Nanobody design against a Campylobacterales protein-tyrosine-phosphatase

An isoleucine in a surface loop lay at the centre of the site on this target, a protein-tyrosine-phosphatase from Campylobacterales. The structures and binding outcomes below were all computed, and experiments might tell a different story.

Target sequence: MKSIIFVCLGNICRSSLAEGVANQRVKELGLNVKIESAGLSRYHNGEAPCALSQEIAKKHGLDISHQISQHTSEFDLGSFDLVVALDESNKKELLSMGLSNVKKLGDFGFGGKGVADLYYEPHKEEEVWEMVSVGVEKILEEMF

Starting nanobody: EVQLVESGGGLVQAGGSLRLSCVASGIIISINYMAWYRQPPGNERDWVATIYKDKIRYADSVKGRFTVSRDNAKNTLYLQMNSLEPEDTATYYCWDKNNQIWGQGTLVTVSS

A model of the two together, with the target as the first chain:
Amino acid sequence: MKSIIFVCLGNICRSSLAEGVANQRVKELGLNVKIESAGLSRYHNGEAPCALSQEIAKKHGLDISHQISQHTSEFDLGSFDLVVALDESNKKELLSMGLSNVKKLGDFGFGGKGVADLYYEPHKEEEVWEMVSVGVEKILEEMF
Amino acid sequence: EVQLVESGGGLVQAGGSLRLSCVASGIIISINYMAWYRQPPGNERDWVATIYKDKIRYADSVKGRFTVSRDNAKNTLYLQMNSLEPEDTATYYCWDKNNQIWGQGTLVTVSS
């Protein structure tokens, strides 16, 4: 079984949404893939996804309200087939941990552009949805 | 190796209560990311509640009526269901996200 983990800073706005989108798409395609998400900071651990990510997901028929933020220390990141960073800062931190299996979500259709953090840029919710949904689709196409 | 076994389902009248149990083996339930889901007849599985360490979240449809708890000594997860409604009729499943393992389910039927 292939495995993917999405990693951002807080695991509430971006990687939580990517996990939800990936799980929905995996189900639609009938794939057998382990999908996880985590944050590089413990600050939001235990919190639900941010309201804007829940809203944009719901607009597209996706419920992510069940998720609880987790820190990357809950996972053996090196055991995943792919670790997907949401932006360059996330990628740099993951690489500094000695990981070699790291790509940015934006590498998949957006020239390596970082996914905006809706916590700080709440007006970009549609852009974030587009990047996440397209990026997830391309990741799954390349792996399968 | 990892196994989840649900029990406690049955027939109950509207307004009644039931407590479901999920006995786990091969995992430590107090540290795992666990959830309750339910599947109404002829429908997809719906999320009910999630528990991860000391944090618990509930679906809006059950908030205030259902309570998740653990007994760490028995490695058992509970779902206390109060003020049951016919719409709560479903097979209830325990889920371990860490291992992506489902229990076999326990049927709850709420009659009006």

Residues are numbered sequentially along each chain, not by an antibody scheme. At the start, the binder's CDR1 and CDR2 loops gathered around target Ile68, while CDR3 reached a target strand carrying Lys34 and Glu36. Each trial changed the best design so far, called the reference.

1. Thr50Glu changed a CDR2 threonine that hydrogen-bonded to the backbone of target His66 and rested against target Ile68. If this change was made, binding was predicted to be poorer. The variant could not be placed reliably, but a longer, charged side chain may have been hard to fit so near the target backbone.

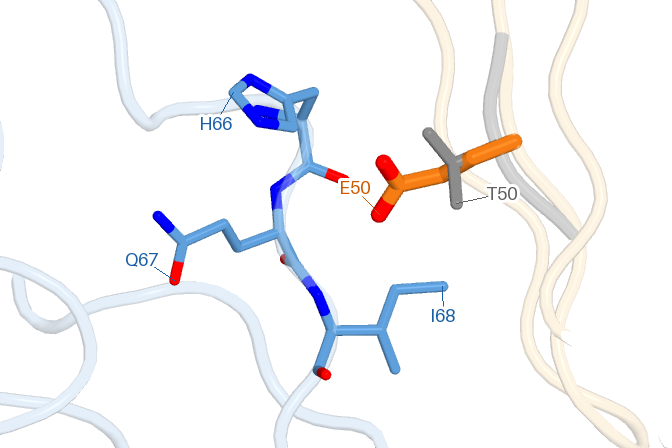
Thr50Glu laid onto the earlier design's pose, with the old side chain gray, the new one orange, and target His66, Gln67 and Ile68 blue. These views use one predicted model apiece and draw its polar contacts as dashes; some don't hold up in repeat predictions, and the text doesn't count them.

2. Tyr52Pro replaced a CDR2 tyrosine that lay against target Ile68, Gln70 and Glu74 and hydrogen-bonded to that glutamate. Predicted affinity was lower than the reference's. No dependable structure emerged; proline probably covered less of this surface and may have distorted the loop.

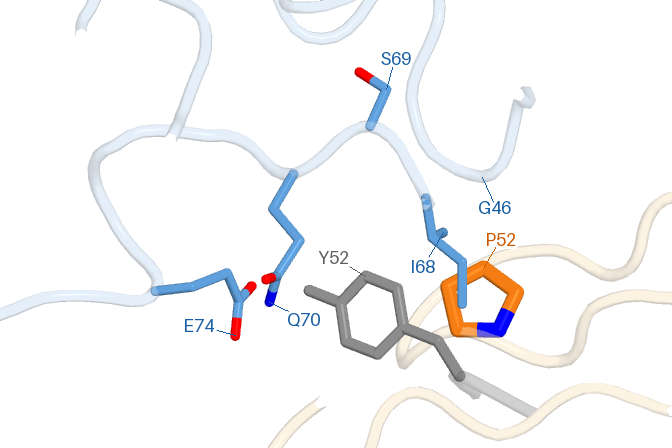
Tyr52Pro with target Gly46, Ile68, Gln70 and Glu74.

3. Tyr52Arg exchanged the same ring, spanning target Ile68, Gln70 and Glu74, for a flexible, positive side chain. In the prediction, this change seemed inconsequential for binding. Arg52 touched only target Glu74, forming a salt bridge. Elsewhere, binder Arg57 gained a hydrogen bond to the backbone of target Gln67, while binder Glu44 lost its salt bridge to target Lys27. Gains and losses plausibly cancelled, and the change was not kept.

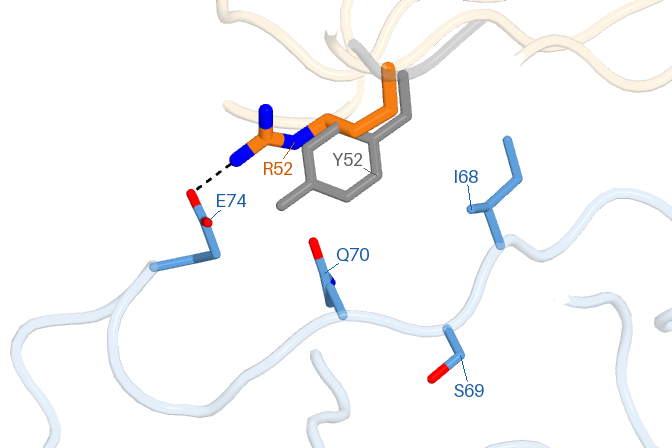
Tyr52Arg with target Ile68, Gln70 and Glu74.

4. Tyr33Arg altered a CDR1 tyrosine that hydrogen-bonded to the backbone of target Ile68 and pressed against target Ile68 and Gln70. The variant was modelled as a compromised binder. Its contacts remained uncertain, but arginine presumably could not reproduce a flat ring with a precisely held hydroxyl.

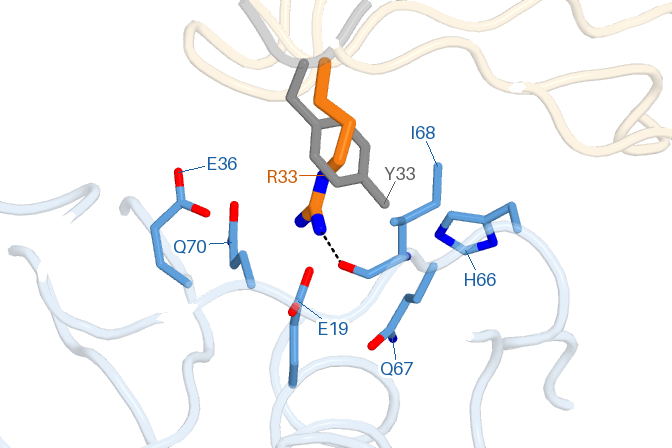
Tyr33Arg with target Glu19, Glu36, Ile68 and Gln70.

5. Lys53Asn replaced the CDR2 lysine that formed a salt bridge with Glu74, on a target helix. With this change, the computed association seemed to deteriorate. There was no trustworthy pose, though a short, neutral amide would be expected to forfeit the charge pairing.

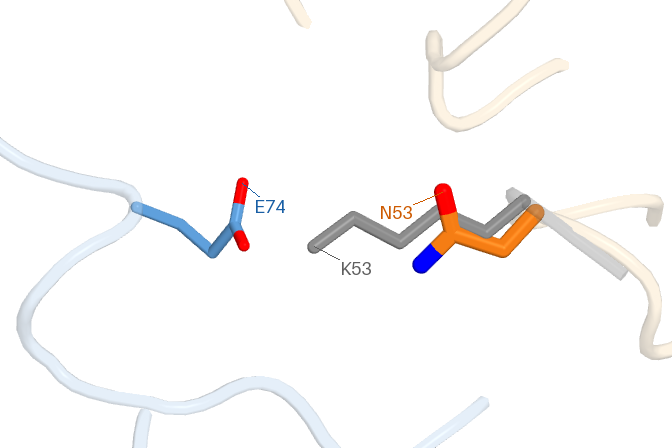
Lys53Asn with target Glu74.

6. Tyr33Ile put a branched aliphatic group in place of the CDR1 ring that met target Ile68 and Gln70. Against the reference, it was predicted to lose on binding. The modelled complex was too uncertain to interpret. Isoleucine's side chain cannot hydrogen-bond to the target backbone, which may explain the loss.

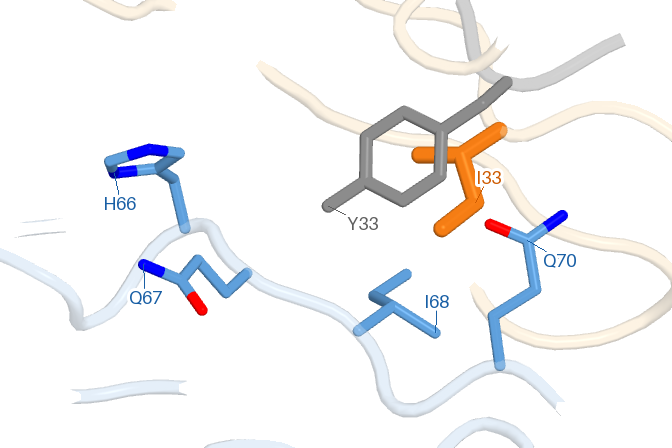
Tyr33Ile with target His66, Gln67, Ile68 and Gln70.

7. Lys55Ser shortened a CDR2 lysine that leaned on target Gly46 and Ile68. If serine stood there, binding was expected to be comparable, and the reference stayed. The lysine's contacts may have contributed little, although the lack of a reliable pose left this tentative.

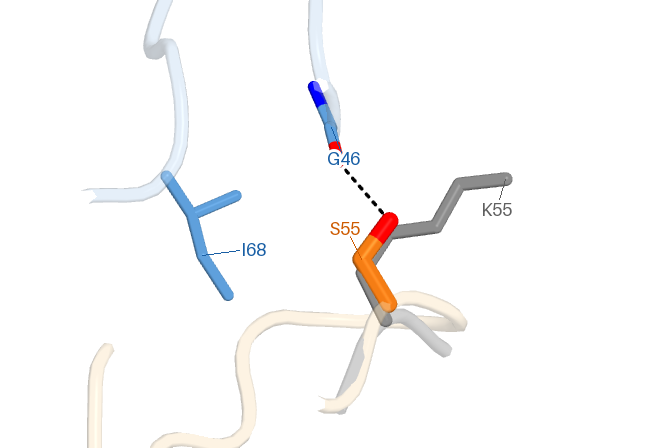
Lys55Ser with target Gly46 and Ile68.

8. Arg57Lys changed a CDR2 arginine that touched target Ala48 and Ile68 and hydrogen-bonded to the backbone of target Ser65. Computed affinity fell below that of the reference. The new contacts could not be established. Since both residues are positive, arginine's reach and broad hydrogen-bonding group probably mattered beyond charge alone.

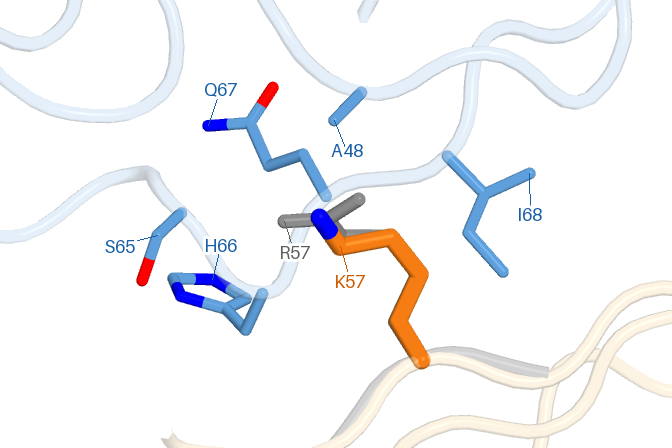
Arg57Lys with target Ala48, Ser65 and Ile68.

9. Lys53His put an imidazole at the CDR2 position that paired with target Glu74. In the model, the variant behaved as a weaker binder. Its placement was unresolved, but histidine, like asparagine, is shorter than lysine and usually uncharged, again suggesting that the salt bridge mattered.

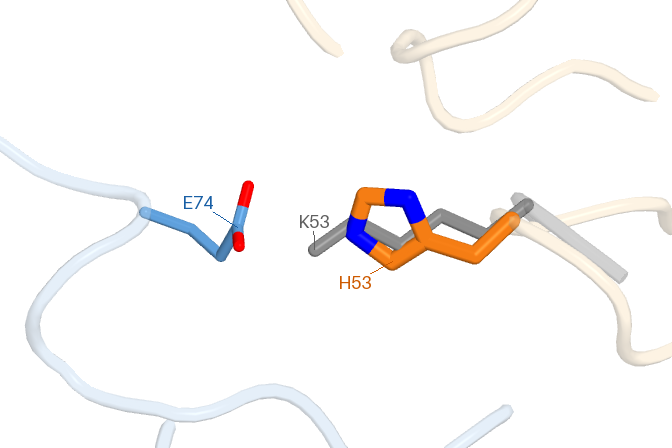
Lys53His with target Glu74.

10. Gln100Gly removed a CDR3 side chain that lay against Lys34 on the target strand. With glycine there, the predicted association weakened. No clear binding arrangement was found; lost packing or a floppier CDR3 could have been responsible.

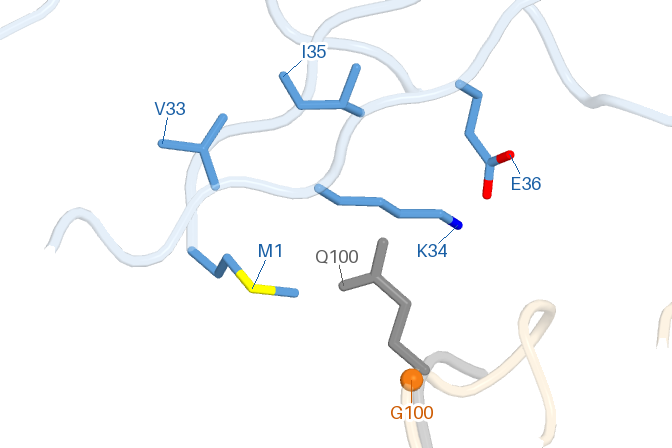
Gln100Gly with target Met1, Lys34 and Glu36.

11. Asn98His changed a CDR3 asparagine that only grazed target Lys34. Against the reference, it was predicted to win on binding, and it was carried forward. His98 hydrogen-bonded to that lysine through its own backbone. Because asparagine has the same backbone atoms, the side chain may have helped indirectly by repositioning the loop.

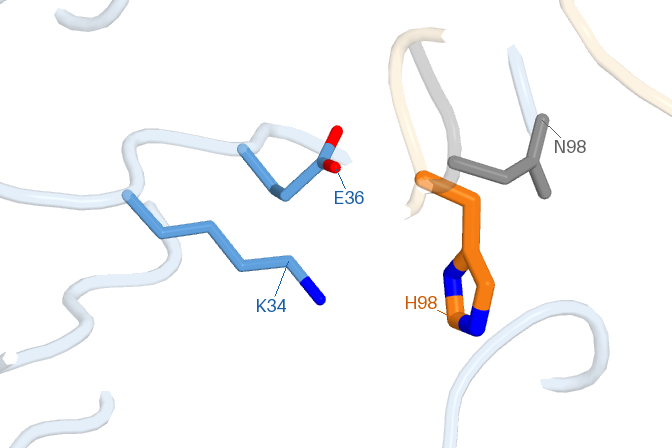
Asn98His with target Lys34 and Glu36.

12. Tyr52Phe removed the hydroxyl from the CDR2 tyrosine that covered target Ile68 and Gln70 and hydrogen-bonded to target Glu74. Placed in the reference, it seemed favorable to modelled binding, and it was kept alongside His98. Phe52 still touched Ile68, Gln70 and Glu74, without the hydrogen bond. That bond perhaps had not repaid the cost of stripping water from the hydroxyl.

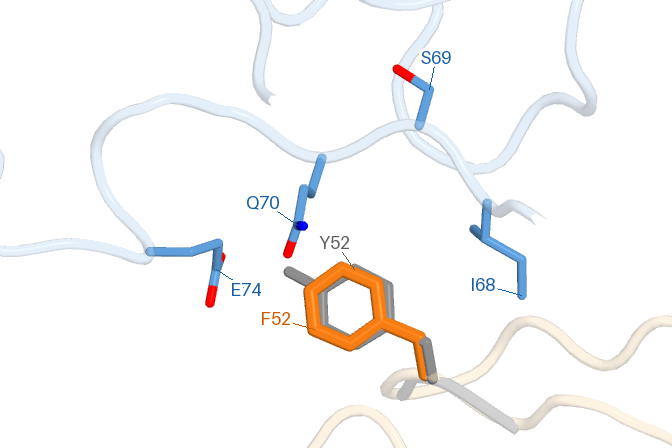
Tyr52Phe with target Ile68, Gln70 and Glu74.

13. Tyr33Leu replaced the CDR1 tyrosine that bonded to the target Ile68 backbone and contacted target Gln70. The variant was modelled as a severely compromised binder. It gave no credible pose. Like isoleucine, leucine lacks both ring and hydroxyl, so hydrophobic bulk alone appeared insufficient.

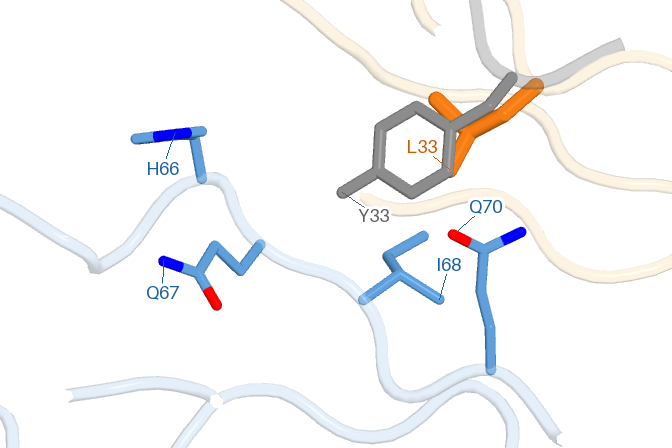
Tyr33Leu with target His66, Gln67, Ile68 and Gln70.

14. Tyr33Phe removed the hydroxyl from the CDR1 tyrosine that covered target Ile68 and Gln70 and hydrogen-bonded to the Ile68 backbone. With this change, the computed association deteriorated sharply. Phe33 lay against target His66, Gln67, Ile68 and Gln70 but made no hydrogen bond. Binder Arg57 gained a bond to the target Gln67 backbone, and binder Trp95 met target His66. However, binder Glu44 lost its salt bridge to target Lys27, and target Lys34 lost its hydrogen bond with binder His98 and its packing with binder Gln100. Unlike the hydroxyl at position 52, this one probably helped hold the whole binder in register.

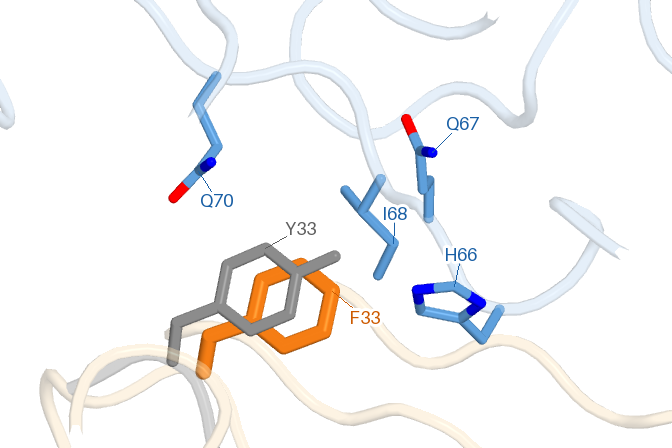
Tyr33Phe with target His66, Gln67, Ile68 and Gln70.

15. Thr50Gln put a neutral amide at the CDR2 position that bonded to the target His66 backbone and touched target Ile68. Against the reference, it was predicted to lose heavily on binding. Its contacts could not be read with confidence. Glutamine shares glutamate's length without its charge, pointing to size as the likely common problem.

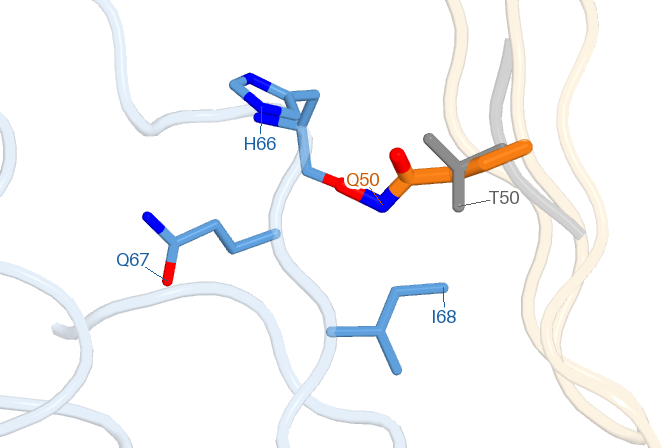
Thr50Gln with target His66, Gln67 and Ile68.

16. Thr50Val swapped hydroxyl for methyl in the same threonine, beside target Ile68 and bonded to the target His66 backbone. If this change was made, binding was predicted to be better, and it was kept. Val50 nestled against both residues without a hydrogen bond. Binder framework residue Trp47 left target Ser65 and hydrogen-bonded to target Asp63. Binder Arg57 shifted its hydrogen bond from the backbone of target Ser65 to that of Gly46, and its packing from target Ile68 to His66. A compact nonpolar group probably suited this spot, though the rearranged neighbours may have contributed.

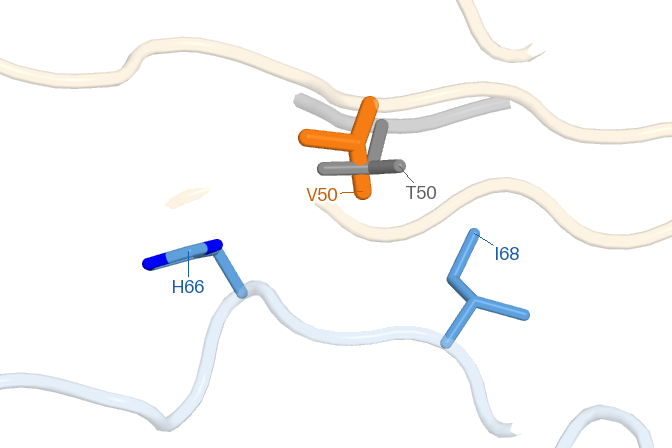
Thr50Val with target His66 and Ile68.

The best design overall was Thr50Val/Tyr52Phe/Asn98His, predicted to bind far better than the start. In its confidently modelled interface, binder His98 also hydrogen-bonded to target Gln70 and lay against target Phe75.

Final nanobody: EVQLVESGGGLVQAGGSLRLSCVASGIIISINYMAWYRQPPGNERDWVAVIFKDKIRYADSVKGRFTVSRDNAKNTLYLQMNSLEPEDTATYYCWDKHNQIWGQGTLVTVSS

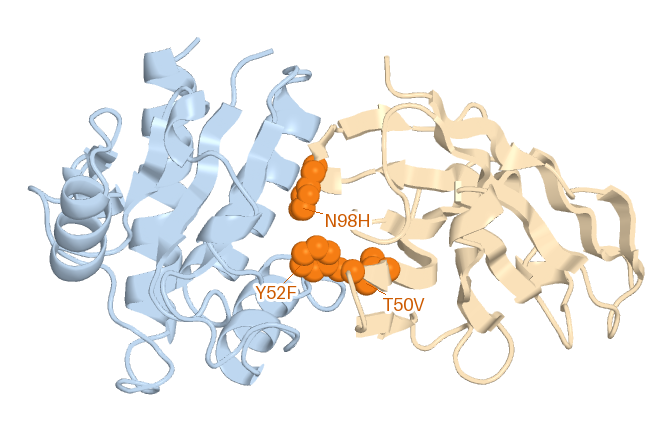
The final complex, with the target pale blue, the binder pale orange and the Thr50Val/Tyr52Phe/Asn98His side chains as orange spheres.

For this target, the predictions favored close packing around Ile68 together with hydrogen bonds to the nearby backbone. On the binder, that meant tyrosine with its hydroxyl at 33, a compact valine at 50, a nonpolar aromatic ring at 52 and arginine at 57. They also favored lysine at 53 facing target Glu74, with His98 and Gln100 beside target Lys34, while position 55 appeared to tolerate serine. Binder Glu44, Trp47 and Lys97, the last salt-bridged to target Glu19 and Glu36, belonged to the interface but were never varied. The predictions argued against long side chains at 50, proline at 52, short neutral residues at 53, lysine at 57, glycine at 100 and every tested replacement of Tyr33.